# Side-chain replacements in a minibinder against a PhnB-like protein

The target is a bacterial PhnB-like domain-containing protein.

Target sequence: MQLVAYLLFDGNAEEAFDFYARCLGGKVTRLSRFGEAPPEMPMPPEMRDKVMHIRLEVGDAVLMASDAMSSMGPYEPIKSCSVAIQLDAPAEAERIFHALAEGGTVQMPIGETFWSARFGMLVDRYGVPWMVNCPPAQ

Starting minibinder: GREEFIEKILEATKLAKYYAGKPLTLDEVRERFLDYLNRLDDDELMQFHLFAIAMAKKYKKKAEEANQ

Predicted complex (target, then binder):
């Protein structure tokens, strides 16, 4: 059994996942678009280049996404949910936090807390909320 | 299994094309879709299934509105 977050983007899933691959040191291992379906598949023309499925791998971790289909109603931003990054290197935690925060909004600056060597919260430029946590060394 | 899933997708696609005024030669279209779907992994198949359902609903609704 594996638990994997599946995100929806407002037409920019590919750009977002390429950005995450750079920030996290990962790799996009799958990318398919709605327009790869046979030409008989009916769709609005603007959907053809949108992402049907994209997969990011970072070590053993996986994220997945699609671009939202306009036929499902207006796009709704991600609410009351965050992707948590857990790692054990404080310098790498700071690097990842600042990289993801570029063009986004810092909710809690990364820094030491009572219970963590580094912790920070942000919403990135694509509207995805993140937590970055580096627990104390043991 | 996979064949039953593929047949349901093809039926939904046929209805969407029919309601949009684009009749299909079913055998030719089935072969093209089977070739495409056999290249997808399980996550892509699930996403394509949701996509096909959404399009079938969209074009069925358009056809019902045109008949009002």
């Amino acid at each position: 059994m594996q638990l994997v977050a599946y995100l929806l983007f407002d037409g920019n899933a590919e750009e977002a996942f390429d950005f995450y691959a750079r920030c996290l040191g990962g790799k996009v291992t799958r990318l398919s678009r709605f327009g790869e379906a046979p030409p008989e598949m009916p769709m609005p023309p603007e959907m053809r280049d949108k992402v049907m499925h994209i997969r990011l791998e970072v070590g053993d971790a996986v994220l997945m996404a699609s671009d939202a289909m306009s036929s499902m109603g207006p796009y709704e931003p991600i609410k009351s949910c965050s992707v948590a990054i857990q790692l054990d290197a404080p310098a790498e935690a700071e690097r990842i936090f600042h990289a993801l925060a570029e063009g986004g909004t810092v909710q809690m600056p990364i820094g030491e807390t009572f219970w963590s060597a580094r912790f920070g919260m942000l919403v990135d430029r694509y509207g995805v909320p993140w937590m970055v946590n580096c627990p104390p060394a043991q | 299994g996979r064949e039953e899933f593929i047949e349901k997708i093809l039926e939904a696609t046929k209805l969407a094309k029919y309601y949009a005024g684009k009749p299909l030669t079913l055998d030719e279209v089935r072969e093209r879709f089977l070739d495409y779907l056999n290249r997808l992994d399980d996550d892509e198949l699930m996403q394509f299934h949701l996509f096909a359902i959404a399009m079938a609903k969209k074009y069925k609704k358009k056809a019902e509105e045109a008949n009002q």

Every structure and binding outcome here is a computed prediction, not a measurement.

## 1. L24S and D41V

The pair L24S and D41V is predicted to be a neutral change. Both positions lie in binder loops. Leu24 rests against target Glu40, whereas serine finds no lasting partner. Val41 still touches target Arg30 but cannot form the salt bridge that Asp41 makes. New contacts from binder Thr13 and Leu15 to target Pro42 and Glu40 may offset these losses. The starting design remains the running best.

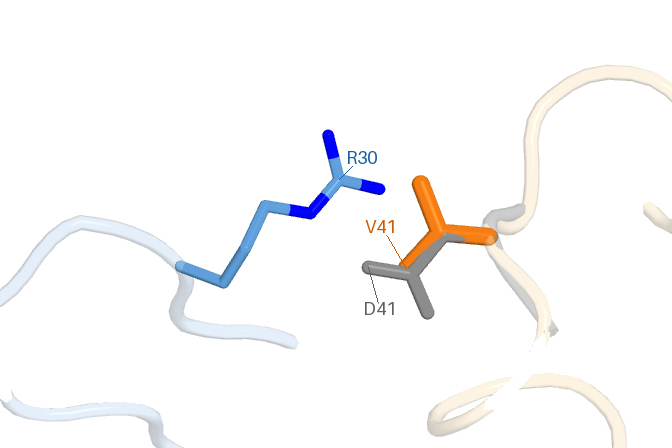
D41V beside target Arg30, with the old side chain in gray, the new one in orange and the target residue in blue. These views use one predicted model apiece and draw its polar contacts as dashes; a bond that most other predictions lack is treated as absent in the text.

## 2. A16F and E44N

For the A16F and E44N variant, the predicted strength of binding shrinks. In helix 3, binder Glu44 pairs with target Arg30, hydrogen-bonds to Ser32 and lies against His53. Asparagine keeps the Ser32 and His53 contacts and reaches Met52, but gives up the salt bridge, a plausible cost. In helix 1, Phe16 meets target Met41 and Pro42, while binder Val29 and Lys58 lose contacts. Neither replacement is kept.

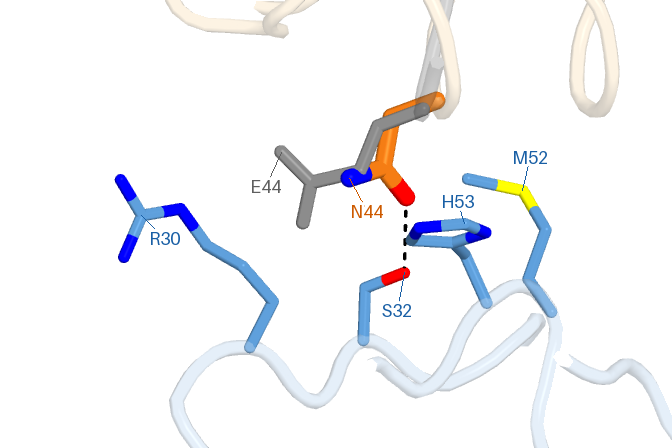
E44N with target Arg30, Ser32, Met52 and His53.

## 3. L24K and E44W

With L24K and E44W, modelled binding moves downward. Lys24 forms no stable contact with target Glu40, despite their opposite charges. Trp44 hydrogen-bonds to target His53 but abandons Arg30 and Ser32. Its bulk may also unsettle helix 3, since binder Asp43 leaves target His53 and Met64, and binder Gln47 loses its hydrogen bond to target Tyr6. The running best stands.

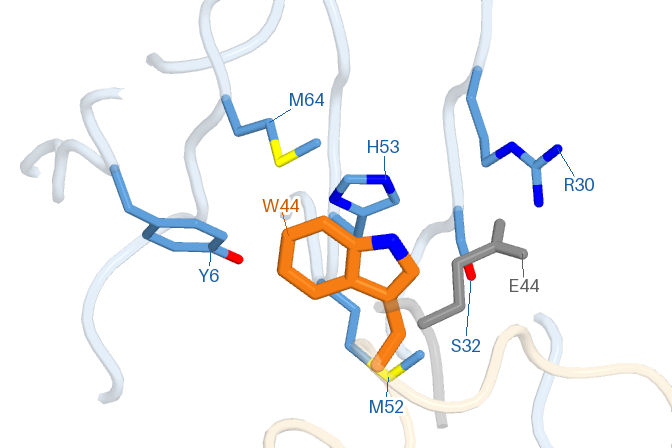
E44W among target Tyr6, Arg30, Ser32, His53 and Met64.

## 4. R32S and Y36V

Relative to the running best, R32S and Y36V make the predicted interaction far weaker. In helix 2, Arg32 normally forms a salt bridge with target Glu40, and Tyr36 covers target Glu36, Ala37 and Pro38. The variant cannot be placed reliably, so its contacts are unknown, but serine and valine are probably too short to hold this stretch. Both are discarded.

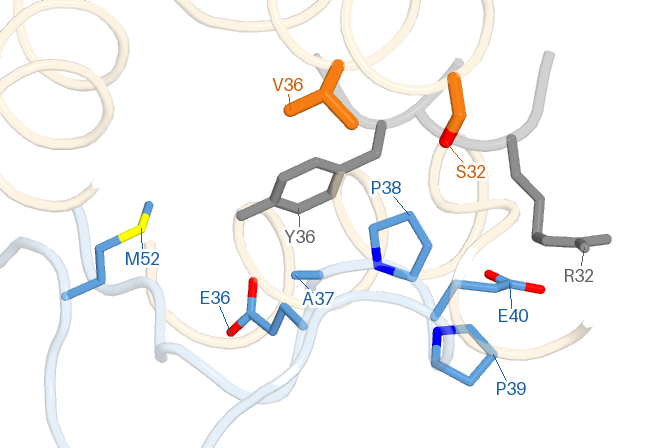
Y36V and R32S, laid onto the earlier design's pose, near target Glu36, Ala37, Pro38 and Glu40.

## 5. R32K and Y36Q

The design carrying R32K and Y36Q is expected to be a far worse binder. Lysine preserves the charge that faces target Glu40, and glutamine is longer than valine, yet no dependable binding geometry emerges. Charge and reach alone seem insufficient: the guanidinium group, the aromatic ring or both may be needed. The pair is dropped.

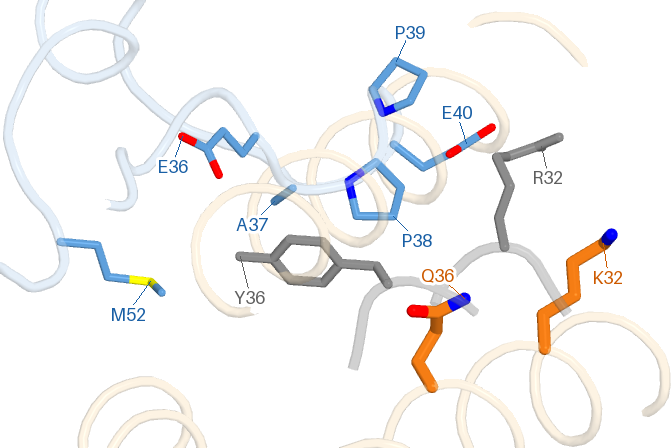
Y36Q and R32K, superimposed on the earlier design's pose, near target Glu36, Pro38 and Glu40.

## 6. F33Q and L50S

For the F33Q and L50S variant, computed binding strength falls sharply. Phe33, in helix 2, lies against target Pro38, Glu40 and Met41, while Leu50, in helix 3, only grazes target Met69. The new arrangement is uncertain. Making both side chains polar could weaken the interface or the binder's own core, and neither change is retained.

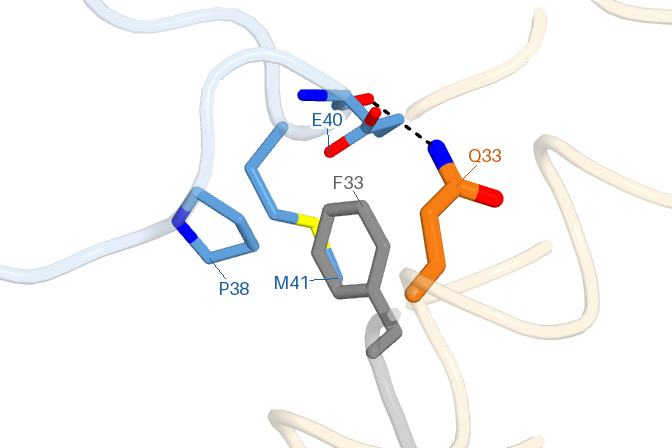
F33Q with target Pro38, Glu40 and Met41.

## 7. V29I and F33L

V29I and F33L send predicted binding downward. Both keep helix 2 hydrophobic, and Ile29 touches target Glu40 as valine does. Leu33, however, holds only target Pro38, letting go of Glu40 and Met41. This suggests that the breadth of the phenyl ring matters as well as its nonpolar character. The running best is unchanged.

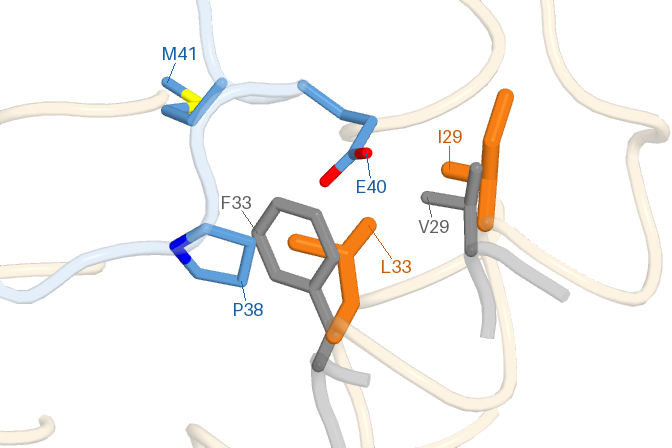
F33L and V29I beside target Pro38, Glu40 and Met41.

## 8. L24I and E44I

Compared with the running best, L24I and E44I weaken the modelled interaction. The complex is too uncertain to show whether Ile24 still meets target Glu40. Isoleucine at binder position 44 can supply neither the salt bridge to target Arg30 nor the hydrogen bond to Ser32, which may explain the decline. Both are set aside.

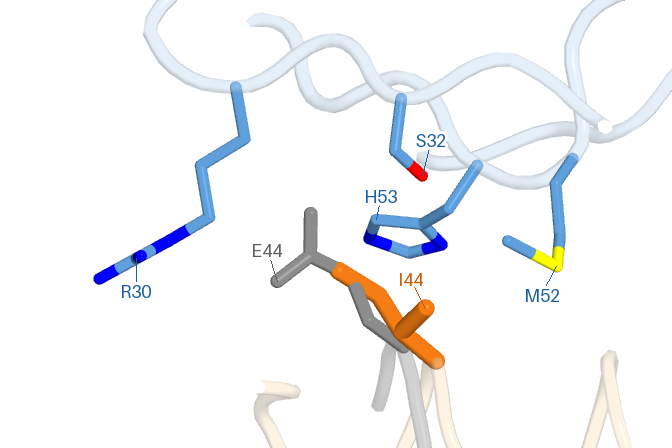
E44I with target Arg30, Ser32, Met52 and His53.

## 9. Y36F and Q47Y

Y36F with Q47Y is predicted to give a worse binder. Phe36 keeps the ring and sheds only a hydroxyl. Tyr47 is the larger change, putting a rigid ring where a flexible amide in helix 3 hydrogen-bonds to target Tyr6 and Ser66. It may fit poorly against these strands, though no trustworthy placement confirms this. Neither goes forward.

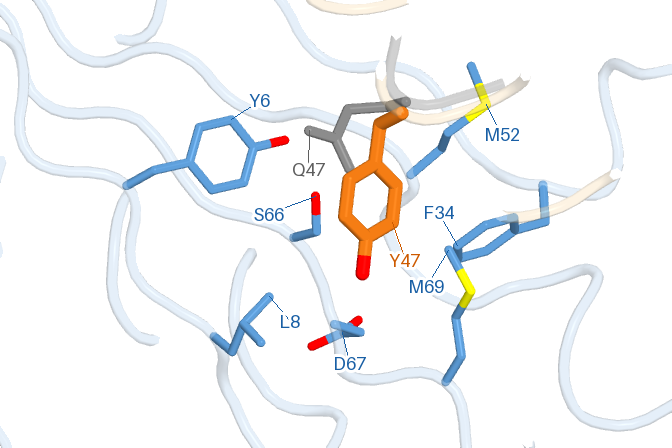
Q47Y among target Tyr6, Phe34, Met52 and Ser66.

## 10. E44W and Q47D

For the E44W and Q47D variant, expected binding strength drops steeply. The binder has no well-defined position on the target. Tryptophan removes the charge facing target Arg30, and aspartate, shorter than glutamine, may fail to reach target Tyr6 and Ser66. The starting design is still the running best.

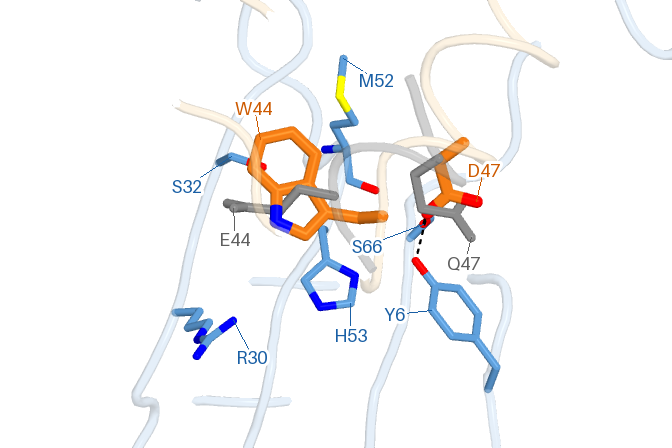
Q47D and E44W with target Tyr6, Arg30, Ser32, His53 and Ser66.

## 11. F48G and F51V

With F48G and F51V, predicted binding moves strongly upward. In helix 3, Phe48 contacts target Met41 and Met52, whereas glycine only brushes Met52. Val51 keeps target Phe34 and Met69 and gains Met52, while releasing Met41, Met43 and Met47. Binder Ala20, Gln47 and Met55 now reach target Pro42, Met52 and Pro44, respectively, although some other contacts lapse.

Two rings a helical turn apart may crowd this methionine-rich surface, so that removing bulk lets the binder settle. The gain cannot be assigned to either replacement alone. This design becomes the running best.

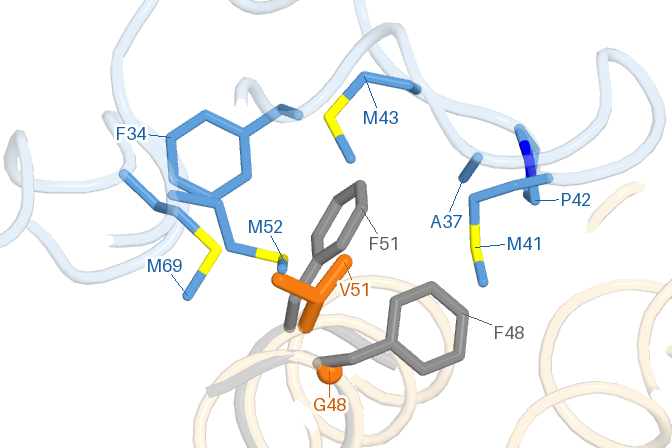
F51V and F48G among target Phe34, Met41, Met43, Met52 and Met69.

## 12. R32N and D43L

Relative to the new running best, R32N and D43L make the computed interaction much weaker. Asparagine lacks the charge with which Arg32 engages target Glu40. Asp43, near the start of helix 3, lies against target His53 and Met64, where leucine might seem suitable. Without a credible model of the complex, its fit remains unknown. Both are rejected.

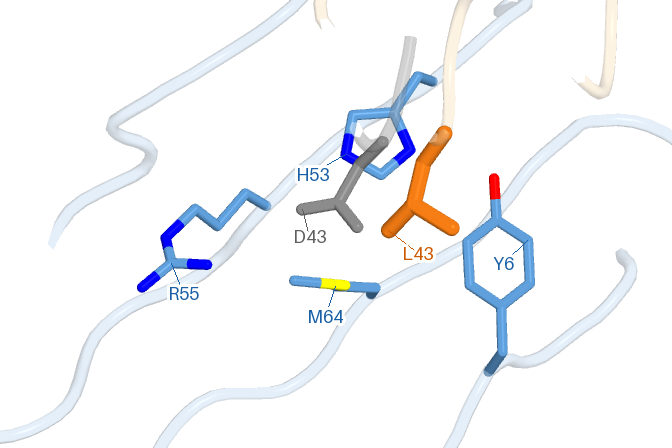
D43L with target Tyr6, His53, Arg55 and Met64.

## 13. Y36V and A54L

The design with Y36V and A54L is expected to bind far worse. Valine again removes the ring that covers target Glu36 to Pro38. In helix 3, Ala54 already touches target Met69, so leucine may overfill the space. Both explanations are tentative because the variant's placement is unresolved, and the running best stays.

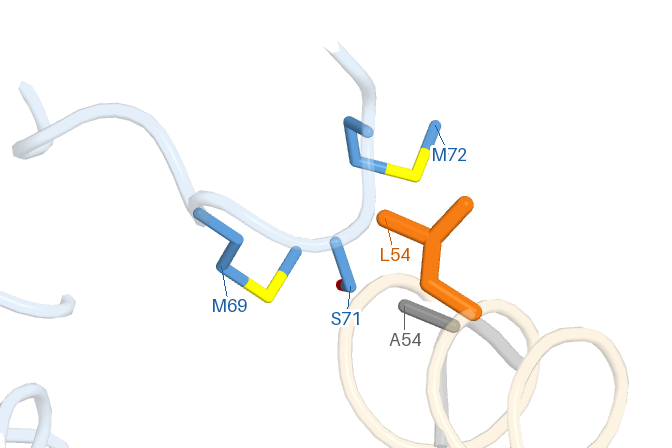
A54L, laid onto the earlier design's pose, beside target Met69, Ser71 and Met72.

## 14. D43Y and Y59T

For the D43Y and Y59T variant, modelled binding strength shrinks greatly. The replacements sit at opposite ends of helix 3's contact surface, and their new contacts cannot be established. Tyr43 may be too large beside target His53 and Met64. Threonine probably cannot match Tyr59, which rests on target Pro42 and hydrogen-bonds to its backbone. Neither is adopted.

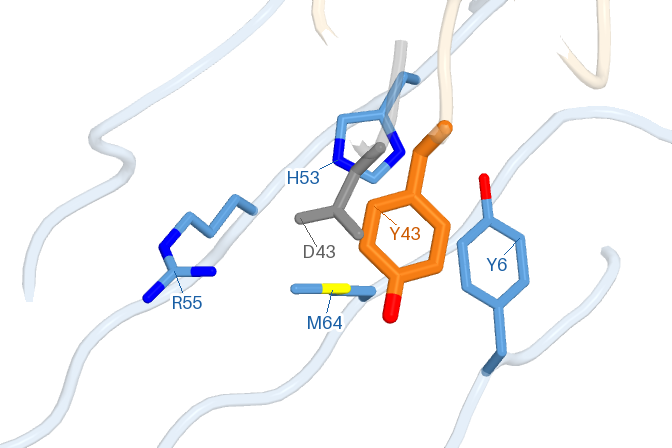
D43Y with target Tyr6, His53, Arg55 and Met64.

## 15. F33Y and L40D

F33Y and L40D push predicted binding far downward. Tyr33 adds a hydroxyl to the ring facing target Pro38, Glu40 and Met41. Asp40 puts a charge in a binder loop, where leucine only skims target Arg30. Burying either polar group could be costly, but no reliable structure shows where they end up. The pair is not kept.

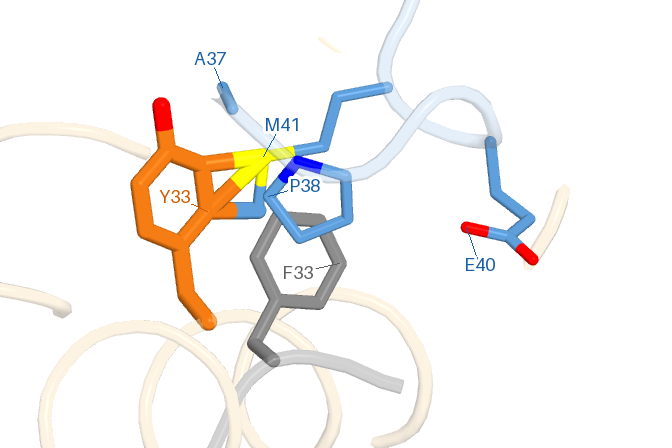
F33Y beside target Ala37, Pro38, Glu40 and Met41.

## 16. Q47R and V51F

Against the running best, Q47R and V51F make the predicted interaction stronger. Like glutamine, Arg47 hydrogen-bonds to target Ser66 and lies along Tyr6 and Met52, though it shows no hydrogen bond to Tyr6 here. The restored Phe51 trades target Met52 for Met41, Met43 and Met47, whose flexible side chains suit an aromatic ring.

Phenylalanine is thus acceptable at binder position 51 alongside Gly48, hinting that any earlier crowding involves Phe48. Both replacements enter the running best.

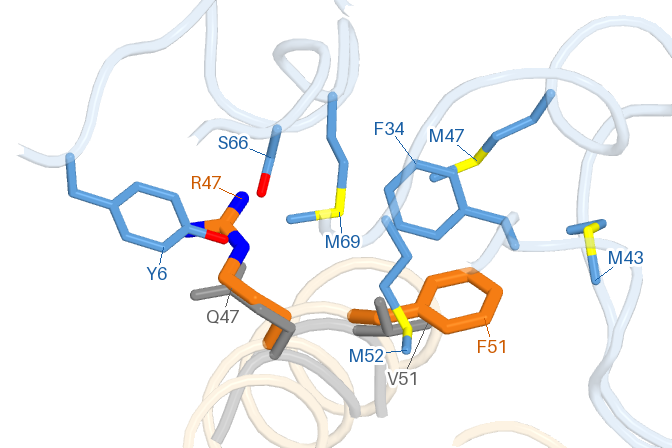
V51F and Q47R among target Tyr6, Phe34, Met43, Met47, Ser66 and Met69.

## 17. F5L and T13V

F5L with T13V is predicted to give a better binder. Both lie in helix 1. Thr13 scarcely reaches target Met41, whereas valine, with a methyl in place of the hydroxyl, settles against it, plausibly a better nonpolar match. Neither Phe5 nor Leu5 has a persistent target partner, so any effect there is probably indirect. Both are carried forward.

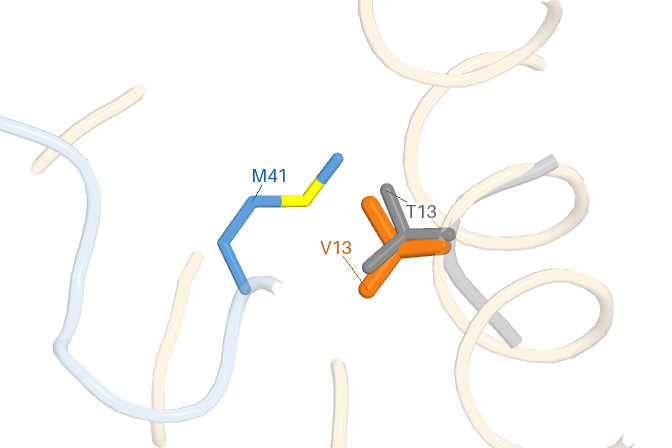
T13V beside target Met41.

## 18. D43P and L50K

For the D43P and L50K variant, computed binding strength declines. Pro43 keeps target His53 but loses Met64. Lys50 gains contact with target Met69 as binder Ala54 loses it. Binder Arg47 also gives up a hydrogen bond to target Tyr6 that is present in the running best. Helix 3 may shift unfavorably, despite added contacts with target Met52 and Arg30. Neither replacement is kept.

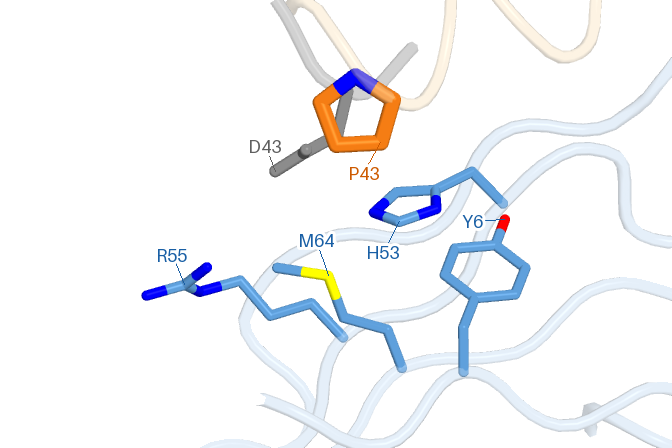
D43P with target Tyr6, His53, Arg55 and Met64.

## What the target favors

Design 17 is the best overall. It differs from the start by F5L, T13V, Q47R and F48G, and is predicted to bind far better, with a confidently modelled interface.

Final sequence: GREELIEKILEAVKLAKYYAGKPLTLDEVRERFLDYLNRLDDDELMRGHLFAIAMAKKYKKKAEEANQ

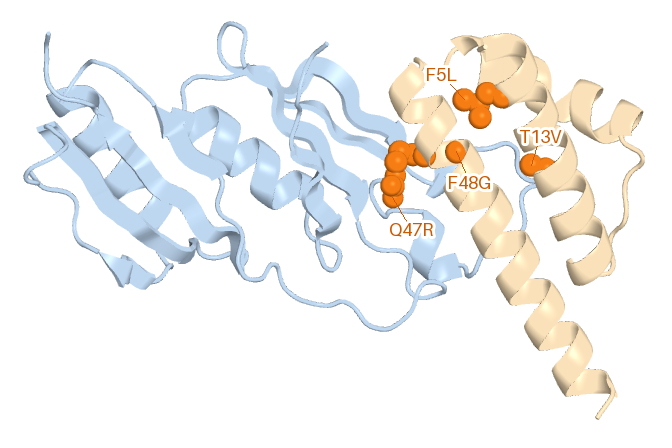
The final complex, with the target in pale blue, the binder in pale orange and the side chains changed from the start as orange spheres.

The predictions favor a hydrophobic center with room to settle. Binder Phe51 and Met55 meet target Met41, Met43 and Met47, with glycine at binder position 48, a small Ala54 against target Met69, and Val13 against target Met41.

Along target residues 36 to 43, they favor aromatic rings at binder positions 33, 36 and 59, with Arg32 opposite target Glu40. On the target's strands they favor polar partners: binder Asp43 beside His53, binder Glu44 for Arg30 and Ser32, and a long hydrogen-bonding side chain at binder position 47 for Tyr6 and Ser66. Binder loop positions 24 and 41 appear more tolerant.

The predictions disfavor shortening the contact residues of helix 2, removing the acids at 43 or 44, and keeping rings at both 48 and 51. Because every replacement is tested with a partner, each single-position preference remains an inference.